Engineer: The target is a dinitrogenase iron-molybdenum cofactor biosynthesis domain-containing protein from Acidobacteriota, possibly just one domain of it: MKRIAIPLVGGKFSEHFGGAEQFALVAVDETTKKPTSIEVTAAPPHARGAFPAWLRERRVDAVIVGGIGGRASSMFSAYGIDVVTGVAGGDPAVLATAYVAGELSSRGSRCEGGHLHDCDHHEHP

The starting binder is this nanobody: QVQLQESGGGLVQAGGSLRLSCAASGSSVSTNIVTWYRQAPGKQREWVATMFSGGSKVYASSVEGRFTLSRDNAKNTVYLQMNSLKPEDTAVYYCNLVAGSKQYWGQGTQVTVSS

The predicted pose of the binder on its target:
Amino acid sequence: MKRIAIPLVGGKFSEHFGGAEQFALVAVDETTKKPTSIEVTAAPPHARGAFPAWLRERRVDAVIVGGIGGRASSMFSAYGIDVVTGVAGGDPAVLATAYVAGELSSRGSRCEGGHLHDCDHHEHP
Amino acid sequence: QVQLQESGGGLVQAGGSLRLSCAASGSSVSTNIVTWYRQAPGKQREWVATMFSGGSKVYASSVEGRFTLSRDNAKNTVYLQMNSLKPEDTAVYYCNLVAGSKQYWGQGTQVTVSS
Repeated sequence: MKRIAIPLVGGKFSEHFGGAEQFALVAVDETTKKPTSIEVTAAPPHARGAFPAWLRERRVDAVIVGGIGGRASSMFSAYGIDVVTGVAGGDPAVLATAYVAGELSSRGSRCEGGHLHDCDHHEHP
Repeated sequence: QVQLQESGGGLVQAGGSLRLSCAASGSSVSTNIVTWYRQAPGKQREWVATMFSGGSKVYASSVEGRFTLSRDNAKNTVYLQMNSLKPEDTAVYYCNLVAGSKQYWGQGTQVTVSS
């Protein structure tokens, strides 16, 4: 089972991680690729490092965002929490399910093999 | 003050239907996230379905295809239509609303499905 966090503002996907008012915490069965639970809860008070630390305490395996600051990204890396960036939007359950299935891509392009690195650049044919 | 009132529970035979209502005051169902949970005697509370503020709906696999969420913004109410009810659906059903940094719960409505 994977636990996926999606930041929200006004009950909708928030493209900016640091601006989240709530998080959808979606548990997805890795075999069936279906949600087993959804918890929507208020984000903690804004403070340096608060969001990544709070999500680690909740055993989050991955976070899906549009954009994220370098400090938060480094903290997630140090915690072993995967970060999917460049996502433009979507329902939290759809995004979390796509992530577990290996089908989530960065904004504007899809990386080969489903990973986020290098997909937005270059181009060389 | 945000308050939630569930209603529509009752006794029904297996295969029957009920519609639960979650009427909210002090906060809008159209701009917040509303979730139904249920708790059977001796069991932990179980997620049933969530309606996001944009109207998107997600269901637990145990109820998908049988339960349907809907919303009446003018009445500030979220509905859970429960069809093809089974004895294992017997539980107290709770409505939860998340607004900003707070969660709100109703008192629950009993659903009993007899064989």

How does it sit?

Analyst: The structures and outcomes are all computed, not measured, so any effect on binding may be mistaken. Numbering runs sequentially along each chain, with no antibody scheme.

The binder's framework Trp47 lies along target residues Pro35 to Ile38. In CDR2, Phe52 rests on the target's Ile38 and Pro92, and Val58 on its Ile38 and Ala93. Binder Ser53 hydrogen-bonds to the backbone of target Gly10, and binder Ser56 to target Asp91. Ile33 of CDR1 meets target Gly11 and Val40, while Val98 of CDR3 meets target Gln22 and Val40.

Engineer: The first trial is Gln103Ser, in CDR3, where the glutamine grazes target Val40 and Thr41. What happens?

Analyst: The variant is superior by the score and becomes the parent sequence, the best so far, on which further edits are made. Ser103 has no lasting target contact, but binder Tyr37 gains a hydrogen bond to the backbone of target Ile38. Removing a long side chain may let the binder settle against that strand.

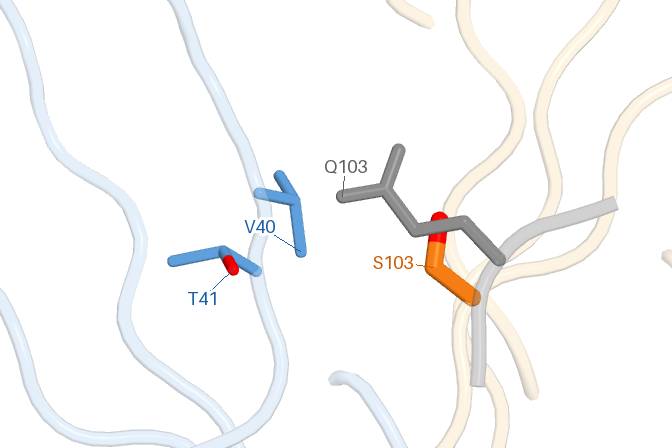
Gln103Ser near target Val40 and Thr41, with the old side chain gray, the new one orange and target residues blue. Dashes in these pictures mark polar contacts in a single prediction; the description keeps to bonds found in a majority of the models.

Engineer: What about Thr50Ile? That CDR2 threonine just brushes target Ile38.

Analyst: It is far inferior by the score, and the prediction finds no reliable placement for the binder. The site may lack room for a larger side chain.

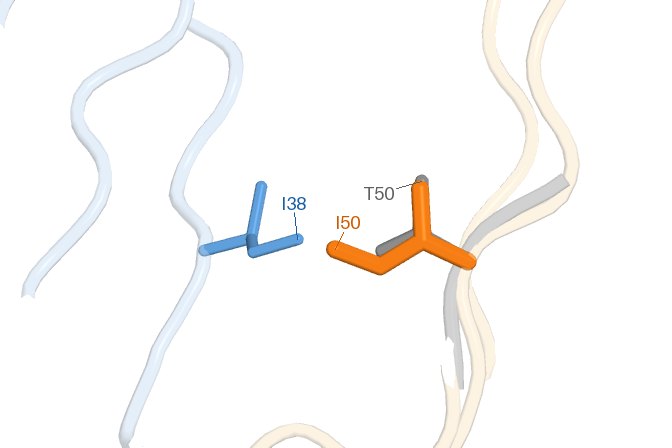
Thr50Ile overlaid on the parent's pose, with target Ile38.

Engineer: In the parent sequence, Ser53 of CDR2 hydrogen-bonds to the backbone of target Gly11. How does Ser53Gly fare?

Analyst: It is about level by the score and isn't kept. Glycine bonds to target Gly11 through its own backbone, so the serine side chain seems dispensable. Binder Ile33 and Phe52 reach target Leu8, and Ile33 also meets target Gln22, while binder Ser56 loses its bond to target Asp91.

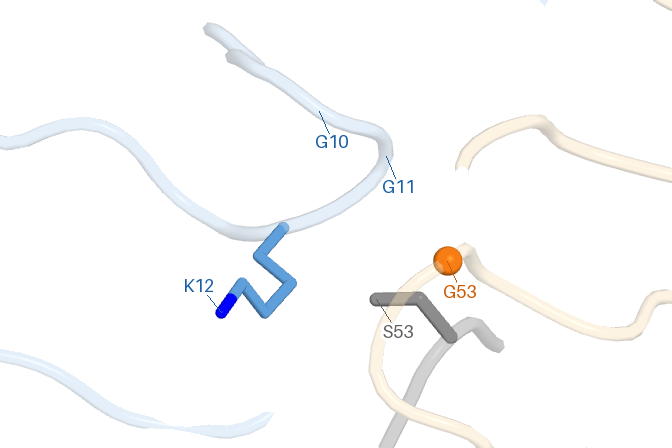
Ser53Gly beside target Gly10, Gly11 and Lys12.

Engineer: Val98 sits against target Gln22, Val40 and Thr41. What does Val98Ile do?

Analyst: By the score it is far inferior, with no dependable binding arrangement. Isoleucine adds only one carbon, which suggests that valine already fills the available space.

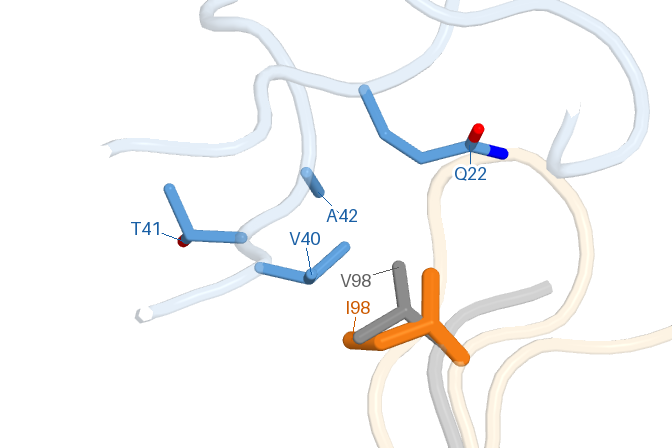
Val98Ile with target Gln22, Val40, Thr41 and Ala42.

Engineer: And Phe52Tyr, where the ring rests on target Ile38 and Pro92?

Analyst: That variant is also far inferior by the score, and its position on the target is uncertain. The added hydroxyl may be crowded, or buried among nonpolar groups without a hydrogen-bond partner.

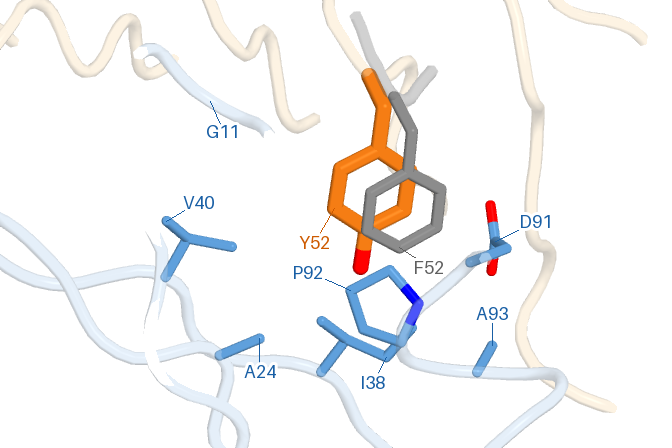
Phe52Tyr among target residues including Ile38, Val40 and Pro92.

Engineer: Ser56 hydrogen-bonds to target Asp91. What comes of Ser56Asp?

Analyst: The result is far inferior by the score, with no convincing complex. The edit replaces a hydrogen-bond donor with a negative charge facing another negative charge, so repulsion is the likely cause.

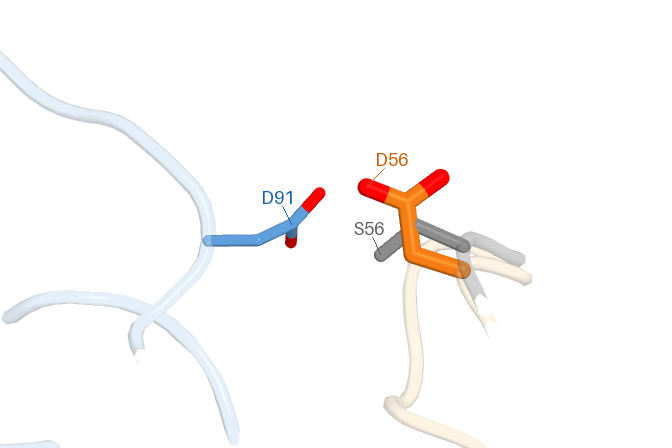
Ser56Asp and target Asp91.

Engineer: How about Val58Tyr? The valine contacts target Ile38 and Ala93.

Analyst: This one is far superior by the score and becomes the parent sequence. Tyrosine keeps both contacts, and also lies against target Asp91 and hydrogen-bonds to it. Binder Thr50 now rests on target Ile38, though binder Tyr37 loses its bond there. Tyrosine probably suits this site because its ring covers nonpolar surface while its hydroxyl can reach the neighboring acid.

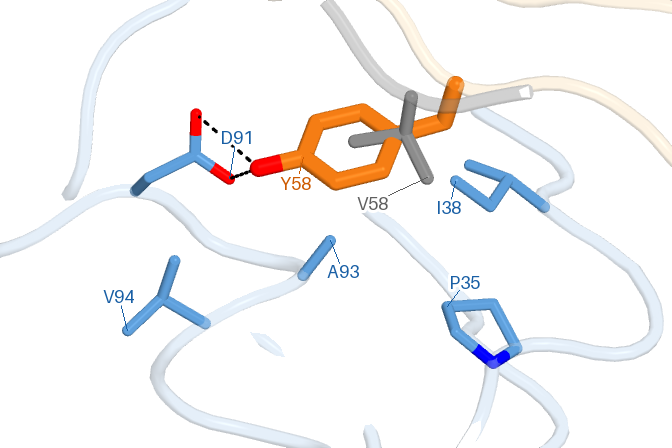
Val58Tyr with target Pro35, Ile38, Asp91, Ala93 and Val94.

Engineer: Ser101, in CDR3, lightly touches target Glu21 and Ala42. What follows from Ser101Arg?

Analyst: The score is essentially unchanged, so serine stays. Arginine lies against target Glu21 and hydrogen-bonds to target His46 and the backbones of Ala20 and Pro44. The cost of restraining and dehydrating a long, charged side chain may cancel what those bonds offer.

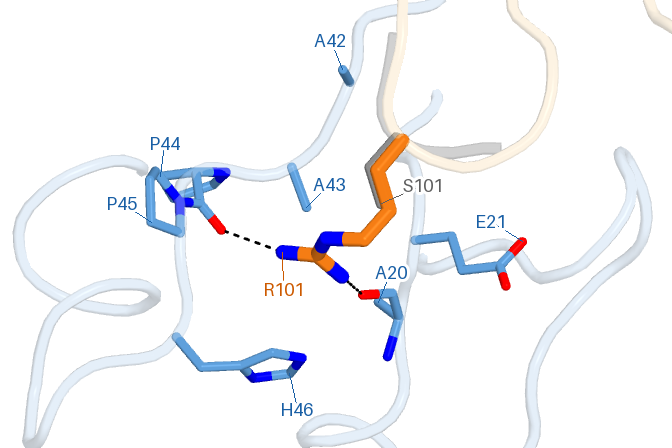
Ser101Arg near target Ala20, Glu21, Pro44 and His46.

Engineer: Ile33 leans on target Gly11 and Val40. Does Ile33Val change anything?

Analyst: It comes out about even by the score and isn't adopted. Valine keeps both contacts, so isoleucine's extra carbon appears to contribute little.

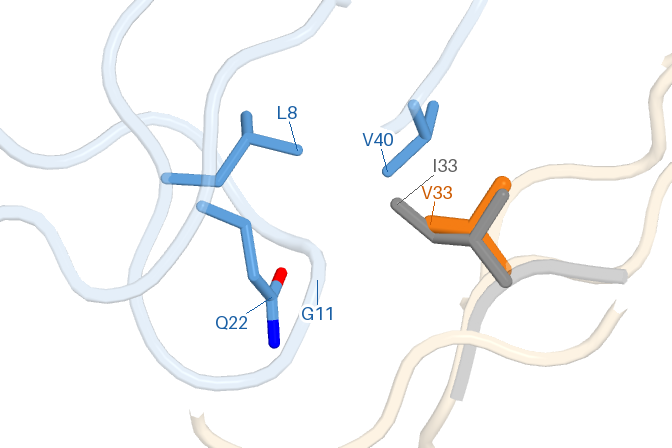
Ile33Val with target Leu8, Gly11, Gln22 and Val40.

Engineer: What about Ser101Pro, at the serine that skims target Glu21 and Ala42?

Analyst: The variant is inferior by the score. Proline only grazes those residues and target Ala43, while binder Tyr37 regains its bond to the backbone of target Ile38. The contacts don't explain the drop. Proline restricts the backbone and lacks an amide hydrogen, either of which could trouble this loop.

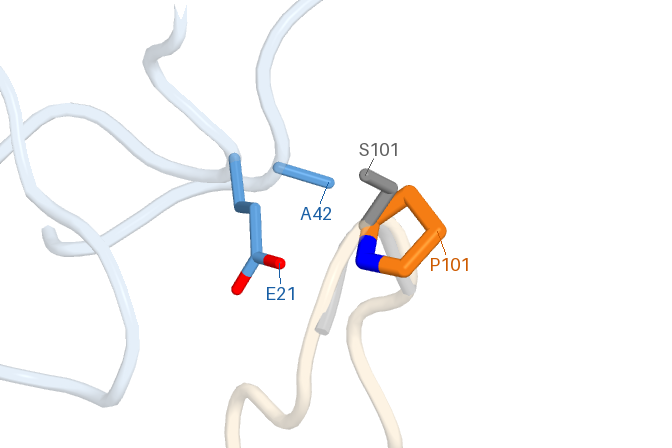
Ser101Pro beside target Glu21 and Ala42.

Engineer: The parent sequence still has Ile33 against target Gly11 and Val40. How does Ile33Asn do?

Analyst: It is superior by the score, giving a new parent sequence. Asparagine gives up target Val40 but stays against Gly11 and hydrogen-bonds to its backbone, while binder Ser53 loses its bond there. Binder Ser101 also gains a bond to the backbone of target Glu21. A glycine leaves its backbone accessible, which may favor a short amide over either isoleucine or valine.

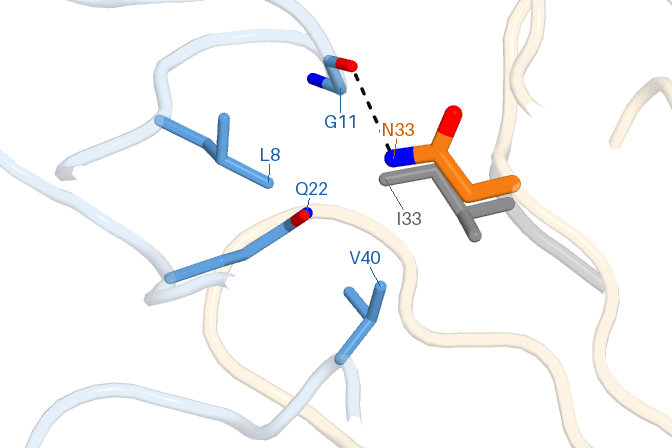
Ile33Asn with target Leu8, Gly11, Gln22 and Val40.

Engineer: Val98 now makes a backbone hydrogen bond with target Gln22 and nestles against Gln22, Val40, Thr41 and Ala42. What does Val98Ile do in this setting?

Analyst: It is inferior by the score, though less severely than before. Isoleucine touches the same residues, but the backbone bond is gone. The extra bulk probably nudges the binder's main chain away from its partner.

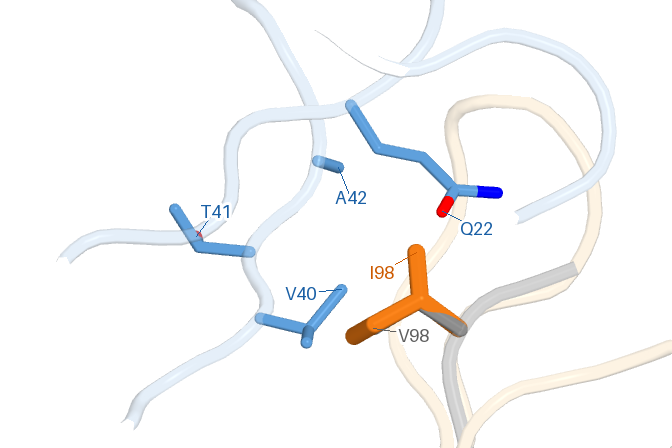
Val98Ile with target Gln22, Val40, Thr41 and Ala42.

Engineer: Its CDR3 neighbor Ala99 makes only faint contact with target Gln22. What about Ala99Phe?

Analyst: The two are comparable by the score, and alanine remains. Phenylalanine touches target Gln22 just as faintly, so the ring likely points away from the interface.

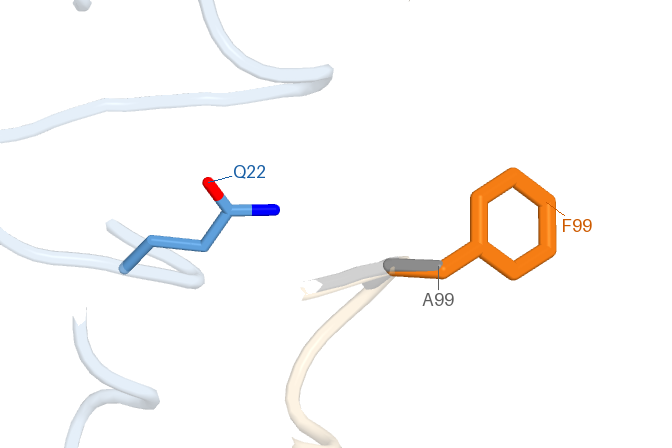
Ala99Phe near target Gln22.

Engineer: Thr50 rests on target Ile38. How does Thr50Tyr turn out?

Analyst: Far inferior by the score. Tyrosine reaches target Ile38 and Val40, but the binder shifts, with its Asn33 no longer resting on target Gly11 and its Phe52 leaving target Ile38. As with isoleucine here, a larger side chain seems not to fit.

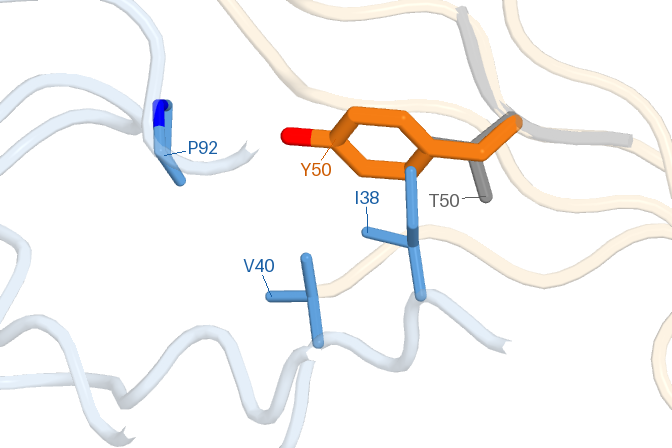
Thr50Tyr with target Ile38, Val40 and Pro92.

Engineer: And Val98Asp, replacing the valine that bonds to target Gln22 and also contacts Val40, Thr41 and Ala42?

Analyst: By the score it is far inferior, and no trustworthy pose emerges. Aspartate is near valine in size, but probably puts a charge in a sheltered, partly nonpolar spot. Taken with the isoleucine results, this suggests that both size and chemistry matter here.

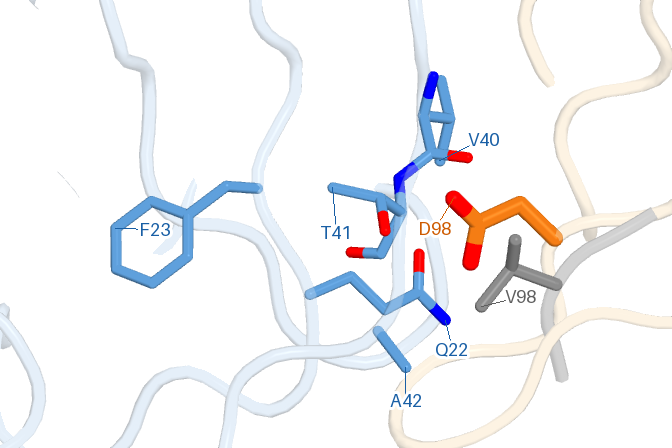
Val98Asp overlaid on the parent's pose, with target Gln22, Phe23, Val40, Thr41 and Ala42.

Engineer: Ser101 now hydrogen-bonds to the backbone of target Glu21. What does Ser101Arg give from here?

Analyst: Again it is roughly level by the score, and isn't carried forward. Arginine lies against target Glu21 and bonds to the backbones of Ala20 and Pro44 instead. It appears to trade one set of polar contacts for another of similar value.

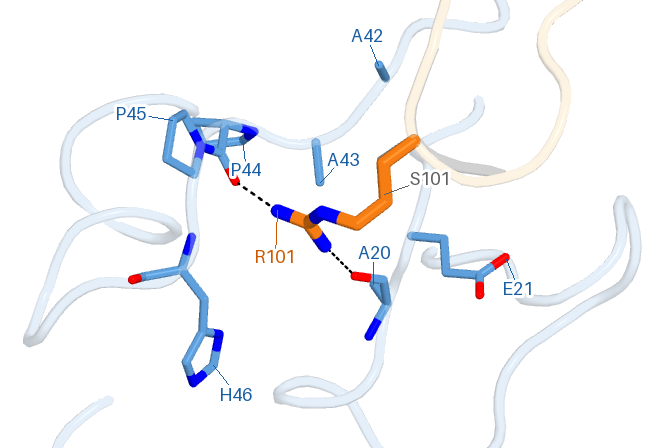
Ser101Arg near target Ala20, Glu21, Pro44 and His46.

Engineer: Phe52 still covers target Ile38 and Pro92. What happens with Phe52Asp?

Analyst: The design is far inferior by the score and can't be placed with confidence. It loses the ring and brings a negative charge to a nonpolar patch near target Asp91. Given the tyrosine result too, the site seems to prefer a wholly nonpolar side chain.

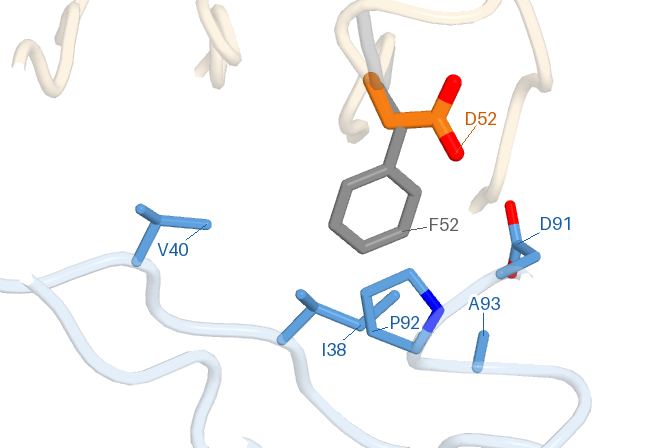
Phe52Asp overlaid on the parent's pose, with target Ile38, Val40, Asp91, Pro92 and Ala93.

Engineer: Lys102, in CDR3, only brushes target Ala42. What about Lys102Ile?

Analyst: There is no clear difference by the score, so lysine stays. Isoleucine makes the same glancing contact, suggesting a position that mostly faces solvent.

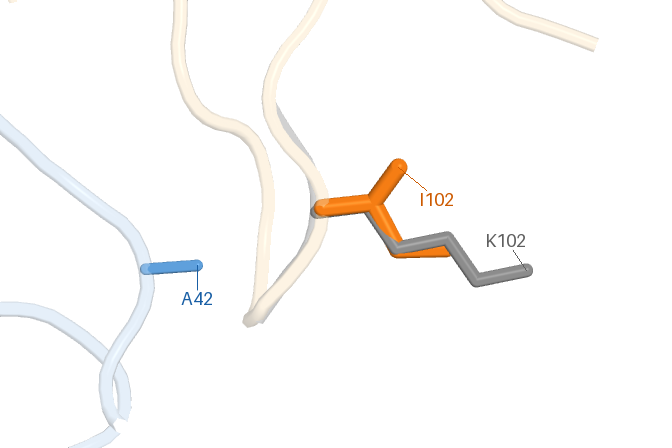
Lys102Ile near target Ala42.

Engineer: Tyr58 lies against target Ile38, Asp91 and Ala93, and hydrogen-bonds to Asp91. How does Tyr58Ile compare?

Analyst: It is far inferior by the score. Isoleucine touches target Pro35, Ile38 and Ala93 but loses Asp91, and binder Ser101 loses its bond to target Glu21. Binder Trp47 gains contact with target Pro35, and binder Tyr37 bonds to the backbone of target Ile38, without making up the loss. Like valine, isoleucine lacks tyrosine's reach and hydroxyl, which likely explains the gap.

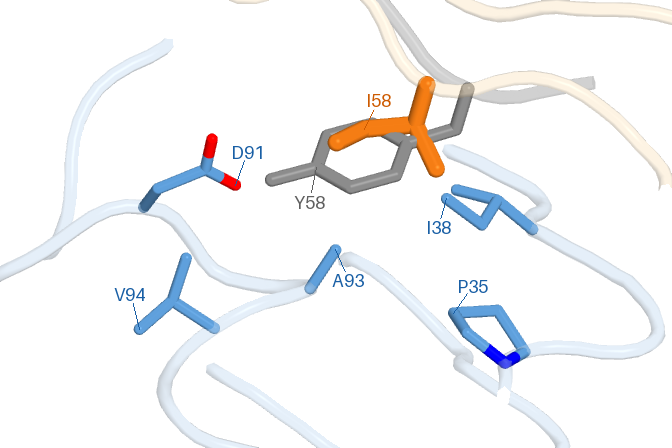
Tyr58Ile with target Pro35, Ile38, Asp91, Ala93 and Val94.

Engineer: Which design is best overall?

Analyst: The one carrying Gln103Ser, Val58Tyr and Ile33Asn. It is far superior to the start by the score, and its interface is predicted with confidence. Its sequence is: QVQLQESGGGLVQAGGSLRLSCAASGSSVSTNNVTWYRQAPGKQREWVATMFSGGSKYYASSVEGRFTLSRDNAKNTVYLQMNSLKPEDTAVYYCNLVAGSKSYWGQGTQVTVSS

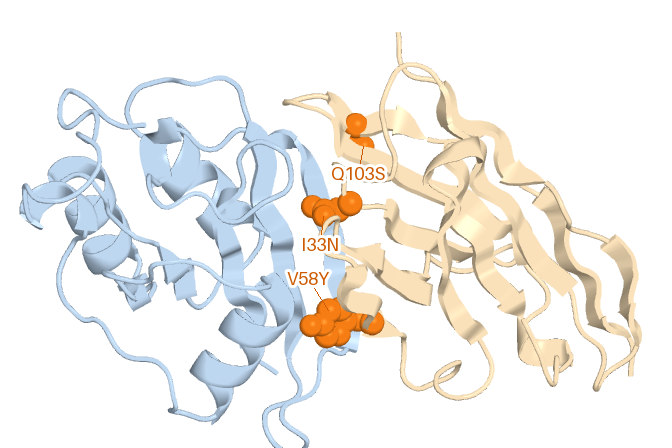
The whole final complex, with the target pale blue, the binder pale orange and the side chains that differ from the start as orange spheres.

Engineer: So what does this target want from a binder?

Analyst: The predictions favor nonpolar cover around the target's Ile38, with hydrogen bonds at the edges. The binder's Trp47, Thr50, Phe52 and Tyr58 all meet that residue. Position 50 does best small, position 52 as phenylalanine, and position 58 as tyrosine, which joins Ser56 in bonding to target Asp91. Trp47 is never varied, so its role is inferred from contacts alone.

Binder position 33 favors asparagine, facing the backbone of target Gly11. In CDR3, a snug valine at 98 sits against target Gln22 and Val40 to Ala42. The backbones of binder Val98 and Gly100 bond to target Gln22, and binder Ser101 bonds to the backbone of target Glu21. Serine is preferred to glutamine at binder position 103, while 53, 99 and 102 tolerate the edits tried.

On the binder, the predictions argue against extra bulk at 50 or 98, aspartate at 52, 56 or 98, a hydroxyl on the ring at 52, a branched aliphatic residue at 58, and proline at 101.